The target is a DUF3284 domain-containing protein from Jeotgalibacillus.

Target sequence: MGALNQTMVIERPIETVFNETIQMEKSPEIMDQVISVKKLTEGPIGEGTRYEEVRDLGGRKVQSELVVTEFEENQSYAVTSEQNGVKIKFRYTFREEGQNSTFVTFDGTITTEGFARSLFKGMIVRMISKEELFHLQKLKKYIESRTEDTHDENND

Starting minibinder: MSERDKQLLELARHAVERARASGSGSSEEKARRMYPVFSYVMDNTDDPKTLRALLHIIFEFLSN

The predicted pose of the binder on its target:
């Protein structure tokens, strides 16, 4: 199962899906292992935005920094972390399927430098894949449960 | 997280500390020695939280 390569149709307009996806501070409501995400930079979310993420790992809190490395409104969004020659990038793409449907891709890329890090690349991919299994399904459920379907007969 | 999983993570942490304290060997040699330890932990749990904790232990190992 290619958990680091997922696709999903979210039954909401692309602006809704994109704007919800980039709200990293909401991650604790989506992913059980995330305790908090706090935006470190001021201003609107965009390329260069940084976040502090805290995860619960067996009773131990682990802190990481995430950087937005790609931001194209309603088209793509990527966050990257890098430690000691291991870079992990999660990239989303968005495409309209219809007026109230968005096709979303989620791609994880792991880049390693040197023999020692490359030796562990397969393990790193396996561990992250298990953690991110069903990521887009959870995102879909979150977005669809908290936003209104704008195609509900716009007769208001 | 189970007590067994906590013990597995402590195994990995202690092995990393021993590898750091030894100071001997290239990073390649150290990585080859640590691979079976990390592989053992990975093969003995399916808990995503335990696997993520192992990932951070690996990152700590690589940070030296």

Every structure and outcome here comes from computer prediction, and none has been measured in an experiment.

The first mutant carries Leu51Phe, in the binder's third helix, and predicted affinity is essentially unchanged. Like the leucine, the ring lies against the target's Met127 and Lys130, so the extra bulk finds no new partner. The starting design remains the template.

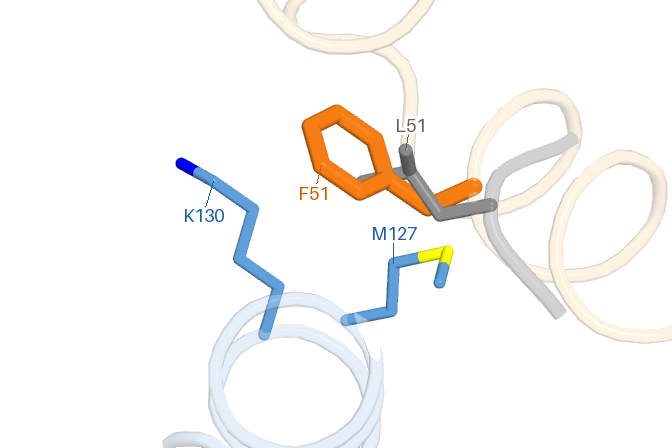
Leu51Phe beside Met127 and Lys130, with the old side chain in gray, the new one in orange and target residues in blue. The close-ups each come from a single predicted structure, whose polar contacts are dashed; the text follows the consensus of the predictions, so the two can differ.

Glu60Asp, also in helix 3, makes no appreciable difference to the prediction. Neither acid holds a steady contact with the target, which probably explains why shortening it matters little. The binder's Arg52 loses its salt bridge to the target's Glu131 without evident cost. Glu60 stays.

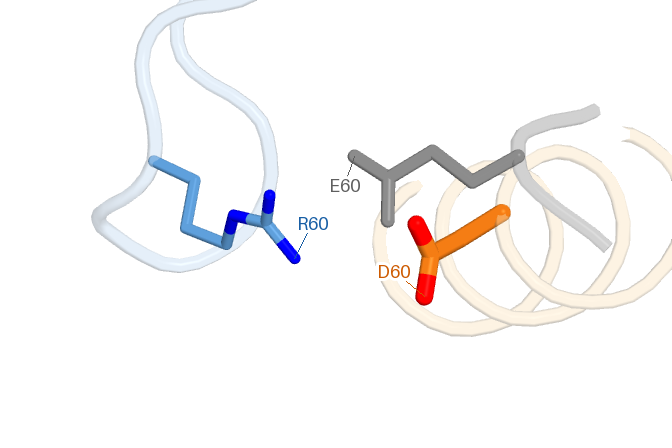
Glu60Asp, shown with the target's Arg60.

Tyr35Gln, in helix 2, is expected to hurt. The tyrosine covers the target's Leu119, Phe120 and Met123, a hydrophobic patch on a helical surface. Glutamine still touches the last two and forms a hydrogen bond to the backbone of Leu119, but this apparently cannot replace a broad aromatic face. The template keeps its tyrosine.

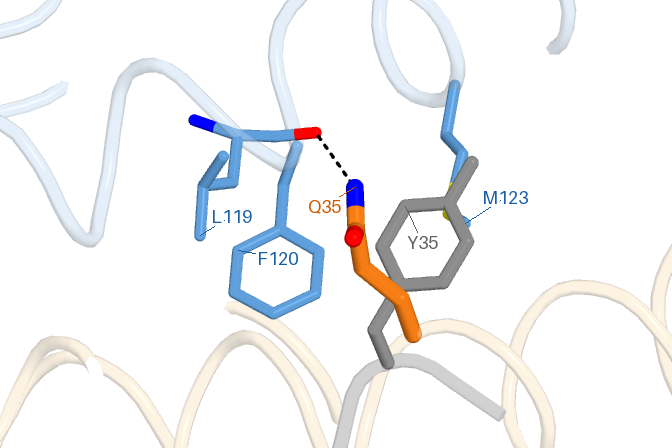
Tyr35Gln with the target's Leu119, Phe120 and Met123.

With Leu62Asn, near the end of helix 3, predicted affinity is lower. Both residues contact the target's Arg117 and make a backbone hydrogen bond to it, but only leucine reaches Phe120. The binder's Phe61 also leaves that ring, while Met34 gains contact with it. Losing nonpolar cover on Phe120 is the likely cost, and Leu62 is retained.

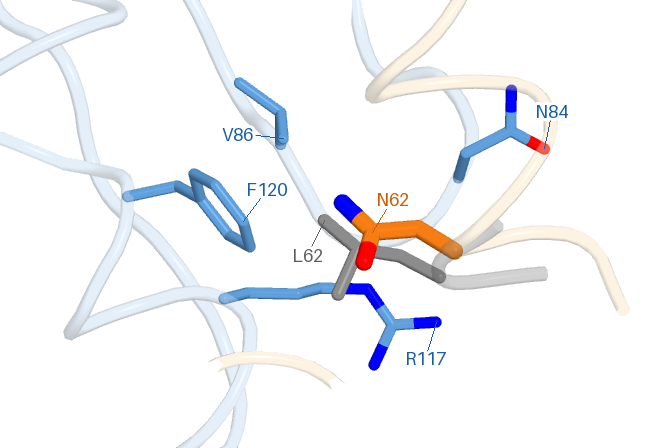
Leu62Asn among the target's Asn84, Val86, Arg117 and Phe120.

The next mutant combines Tyr35Asn, Arg52Lys, Ile58Trp and Phe59Arg, and its predicted affinity is far lower. The complex cannot be modelled reliably, so only the old contacts offer clues. Tyr35 and Ile58 normally touch the target's Phe120, Arg52 pairs with its Glu131, and Phe59 rests on its Val86. Changes in polarity, reach or bulk could disturb any of these, and no single mutation can be blamed. All are discarded.

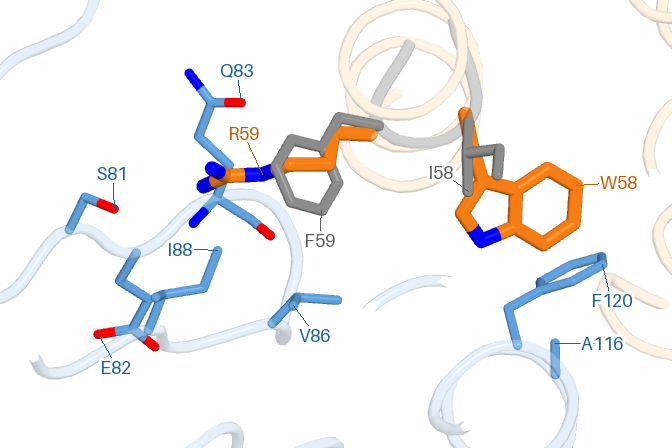
Phe59Arg and Ile58Trp laid onto the template's pose, near target residues including Gln83, Val86 and Phe120.

Leu55Trp, in the middle of helix 3, is expected to weaken binding. Leucine fits against the target's Ile124, Met127 and Ile128, whereas tryptophan misses Ile128. Both are hydrophobic, so the trouble is probably shape, with a large rigid ring settling less well between these side chains. Leu55 stays.

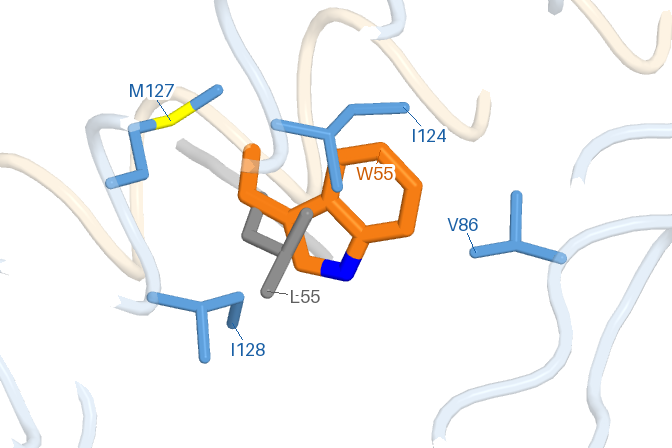
Leu55Trp with the target's Val86, Ile124, Met127 and Ile128.

Predicted affinity falls with Met42Ile, in helix 2. Methionine stretches across the target's Met123, Arg126 and Met127, and isoleucine no longer touches Arg126. The binder's Leu51 and Ile58 also lose contact with the target's Met127 and Phe120, respectively. Isoleucine branches right next to the backbone, which may suit this site poorly. The template is unchanged.

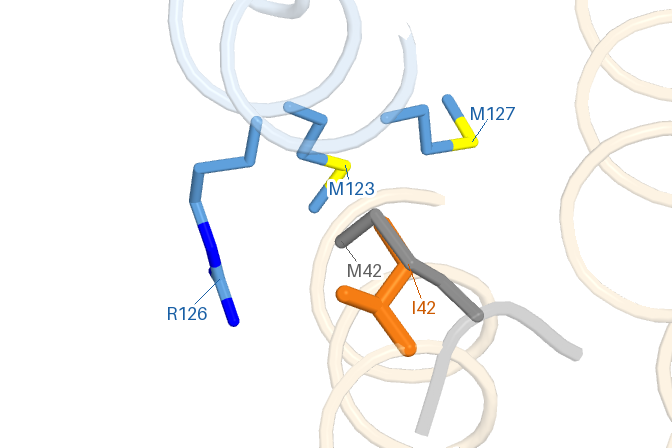
Met42Ile beside the target's Met123, Arg126 and Met127.

Together, Ser27Gly, Arg32Glu, Pro48Lys and Leu62Tyr are expected to hurt badly. No trustworthy arrangement of the two proteins emerges. In the template, Ser27 only grazes the target's Ala116, Arg32 leans on its Phe115, Pro48 meets its Glu131, and Leu62 touches its Arg117 and Phe120. Glycine can loosen a helix and tyrosine might crowd the leucine's site, but the effects cannot be separated. None is kept.

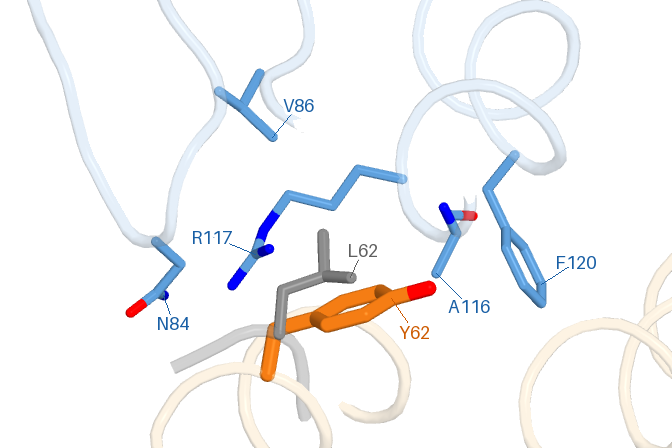
Leu62Tyr with target residues including Ala116, Arg117 and Phe120.

Pro48Leu, at the start of helix 3, is expected to help. Proline touches the target's Glu131, while leucine lies against Lys130. A lysine has a long hydrocarbon stem beneath its charge, which plausibly makes a good surface for leucine. The binder's His56 also gains contact with the target's Arg60, although Leu55 loses Ile128, so the benefit may not be purely local. This mutant becomes the template.

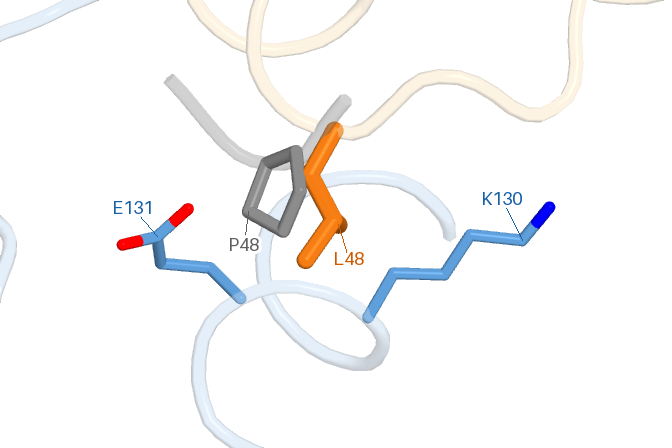
Pro48Leu next to the target's Lys130 and Glu131.

Met42Leu raises predicted affinity. Leucine touches the same target residues as methionine, Met123, Arg126 and Met127, so the contacts alone do not explain the gain. It may help that leucine is less flexible than methionine yet, branching farther from the backbone than isoleucine, still reaches Arg126. The new template carries Leu42 along with Leu48.

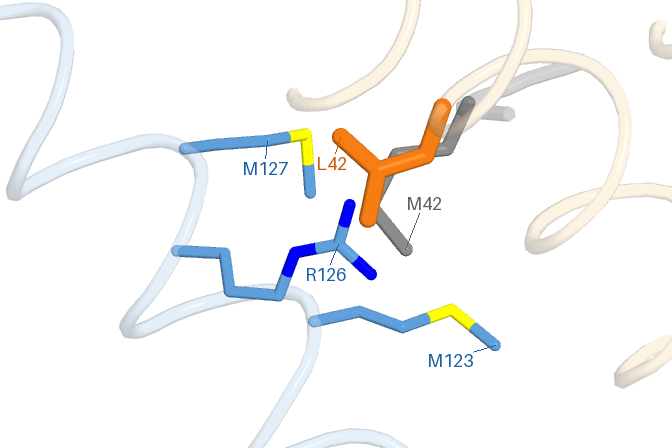
Met42Leu against the target's Met123, Arg126 and Met127.

Glu28Lys reverses a charge early in helix 2 and leaves predicted affinity about level. Either side chain rests against the target's Phe115, presumably through its hydrocarbon portion, so the sign of the charge seems unimportant. The template keeps Glu28.

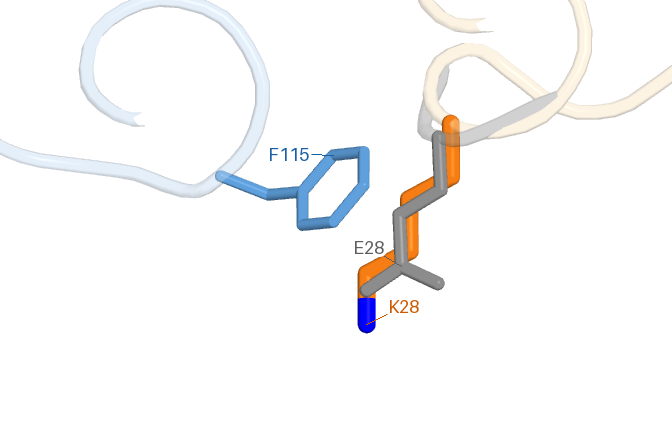
Glu28Lys beside the target's Phe115.

For Asp46Leu, in the loop between helices 2 and 3, the prediction is weaker binding. Aspartate forms a salt bridge with the target's Lys130, whereas leucine finds no steady partner. That bridge also disappears in the Leu51Phe mutant with no clear penalty, so it may be only part of the explanation. Aspartate could support the loop's shape too, and the binder's Leu55 does slip off the target's Ile124. Asp46 is retained.

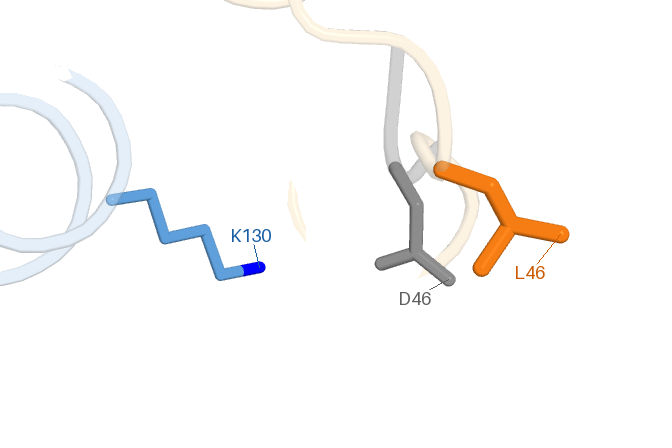
Asp46Leu with the target's Lys130.

Met34Ile, in helix 2, lowers predicted affinity. Methionine only brushes the target's Phe120, and isoleucine makes fuller contact, but the binder's Ala31 loses its own contact with that ring. The branched side chain may shift the local fit, so that a closer approach at one position costs more at another. The mutation is dropped.

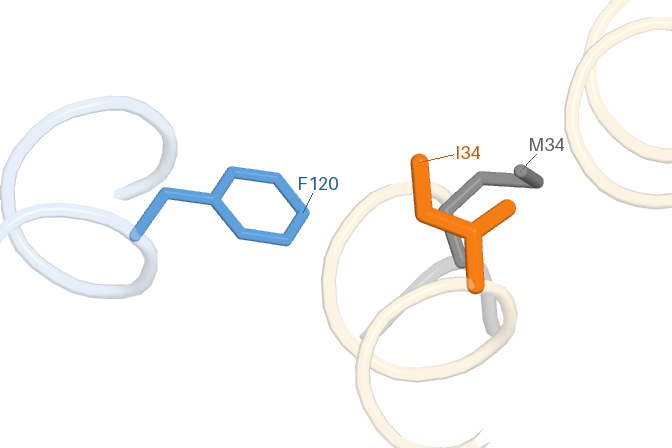
Met34Ile near the target's Phe120.

With Arg52Lys alone, in helix 3, predicted affinity drops sharply. In the current template, arginine forms salt bridges with the target's Asp32 and Glu131. Lysine remains in touch with the target's Gln33, Leu57 and Glu131 but makes neither bridge, and a new one between the binder's Glu60 and the target's Arg60 does not compensate. Arginine's broad guanidinium group can probably span acids that lysine's single amino group cannot. Arg52 stays.

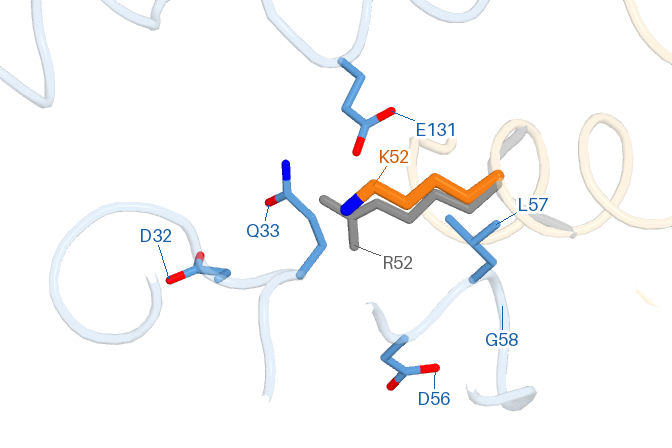
Arg52Lys among target residues including Asp32, Gln33, Leu57 and Glu131.

A mutant combining Arg32Leu, Met34Leu, His56Phe and Ser63Ala has higher predicted affinity. In helix 2, Leu32 keeps the arginine's contact with the target's Phe115 and adds Leu119, while Leu34 still just skims Phe120. In helix 3, Phe56 presents a less polar ring than histidine to the same target residues, Leu57, Arg60 and Val62, and Ala63, like serine, hardly meets Asn84. The binder's Ile58 also gains contact with Phe120. Better hydrophobic coverage is a reasonable reading, though no one mutation can take the credit. All four enter the template.

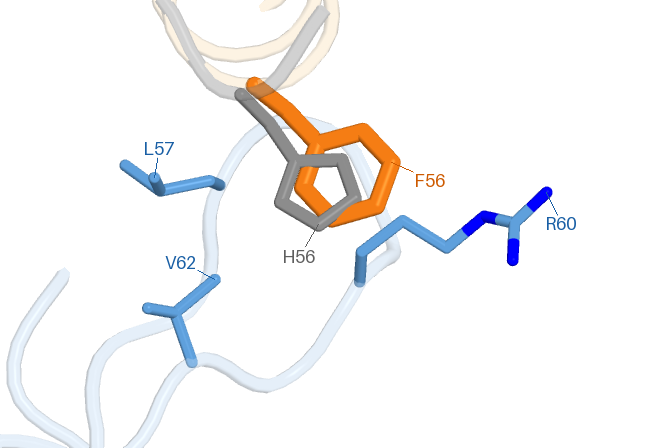
His56Phe against the target's Leu57, Arg60 and Val62.

The combination of Glu28Asp, Ala31Lys, Ala53Thr and Phe59Val is expected to hurt considerably. The first three keep their target neighbors: Phe115 for Asp28, Ala116 and Phe120 for Lys31, and a faint touch of Leu57 and Gly58 for Thr53. Val59 touches the target's Asn84 but lacks the phenylalanine's backbone hydrogen bond to it and its contacts with Gln83 and Val86. The binder's Leu32, Tyr35 and Leu48 also lose contacts. Removing the ring and placing a charge beside Phe120 are both plausible causes, neither tested alone. The template stands.

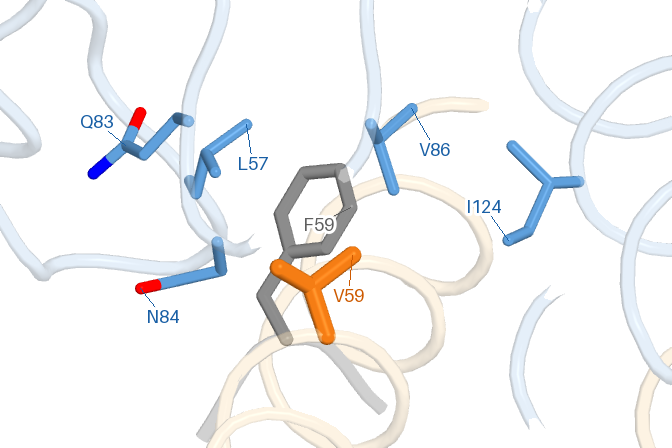
Phe59Val with target residues including Gln83, Asn84 and Val86.

Ala31Gln, Leu42Phe, Leu54Asn and Ile58Leu together give a much lower predicted affinity. The model cannot place this binder with confidence. In the template, Ala31 and Ile58 touch the target's Phe120, and Leu42 and Leu54 touch its Met127. Added polarity and altered shapes around these hydrophobic residues may spoil the fit, but individual contributions are unknown. None is carried forward.

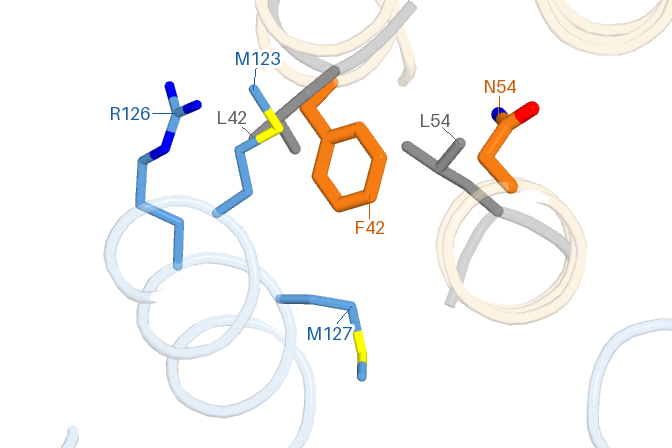
Leu42Phe and Leu54Asn with the target's Met123, Arg126 and Met127.

The best design overall carries Arg32Leu, Met34Leu, Met42Leu, Pro48Leu, His56Phe and Ser63Ala. Its interface is modelled with confidence, and its predicted affinity is far higher than that of the starting design.

Final sequence: MSERDKQLLELARHAVERARASGSGSSEEKALRLYPVFSYVLDNTDDLKTLRALLFIIFEFLAN

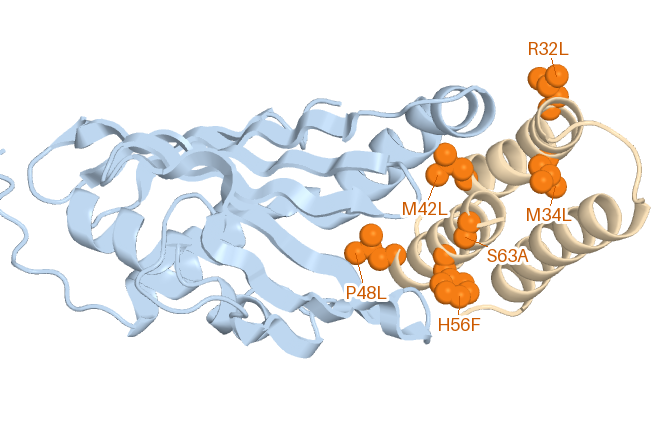
The final complex, with the target in pale blue, the binder in pale orange and side chains that differ from the start as orange spheres.

The predictions favor a binder whose second and third helices cover the target's hydrophobic helical surface from Phe115 to Met127. Around the target's Phe120, they favor an aromatic side chain at binder position 35 and leucine at 62, accompanied in the best design by Ala31, Phe38, Ile58 and Phe61. Toward the target's Met127 and Lys130, leucine suits binder positions 42, 48 and 55, while 51 accepts leucine or phenylalanine. Leucine at 32 and phenylalanines at 56 and 59, the latter two facing the target's strands, also belong to the best design, though their support comes only from combined mutations.

Among the binder's charged residues, the predictions favor arginine at 52, pairing with the target's Asp32 and Glu131, and aspartate at 46, near its Lys130. Positions 28 and 60 tolerate the changes tried. They argue against small polar residues at 35 and 62, isoleucine at 34 and 42, tryptophan at 55, leucine at 46 and lysine at 52.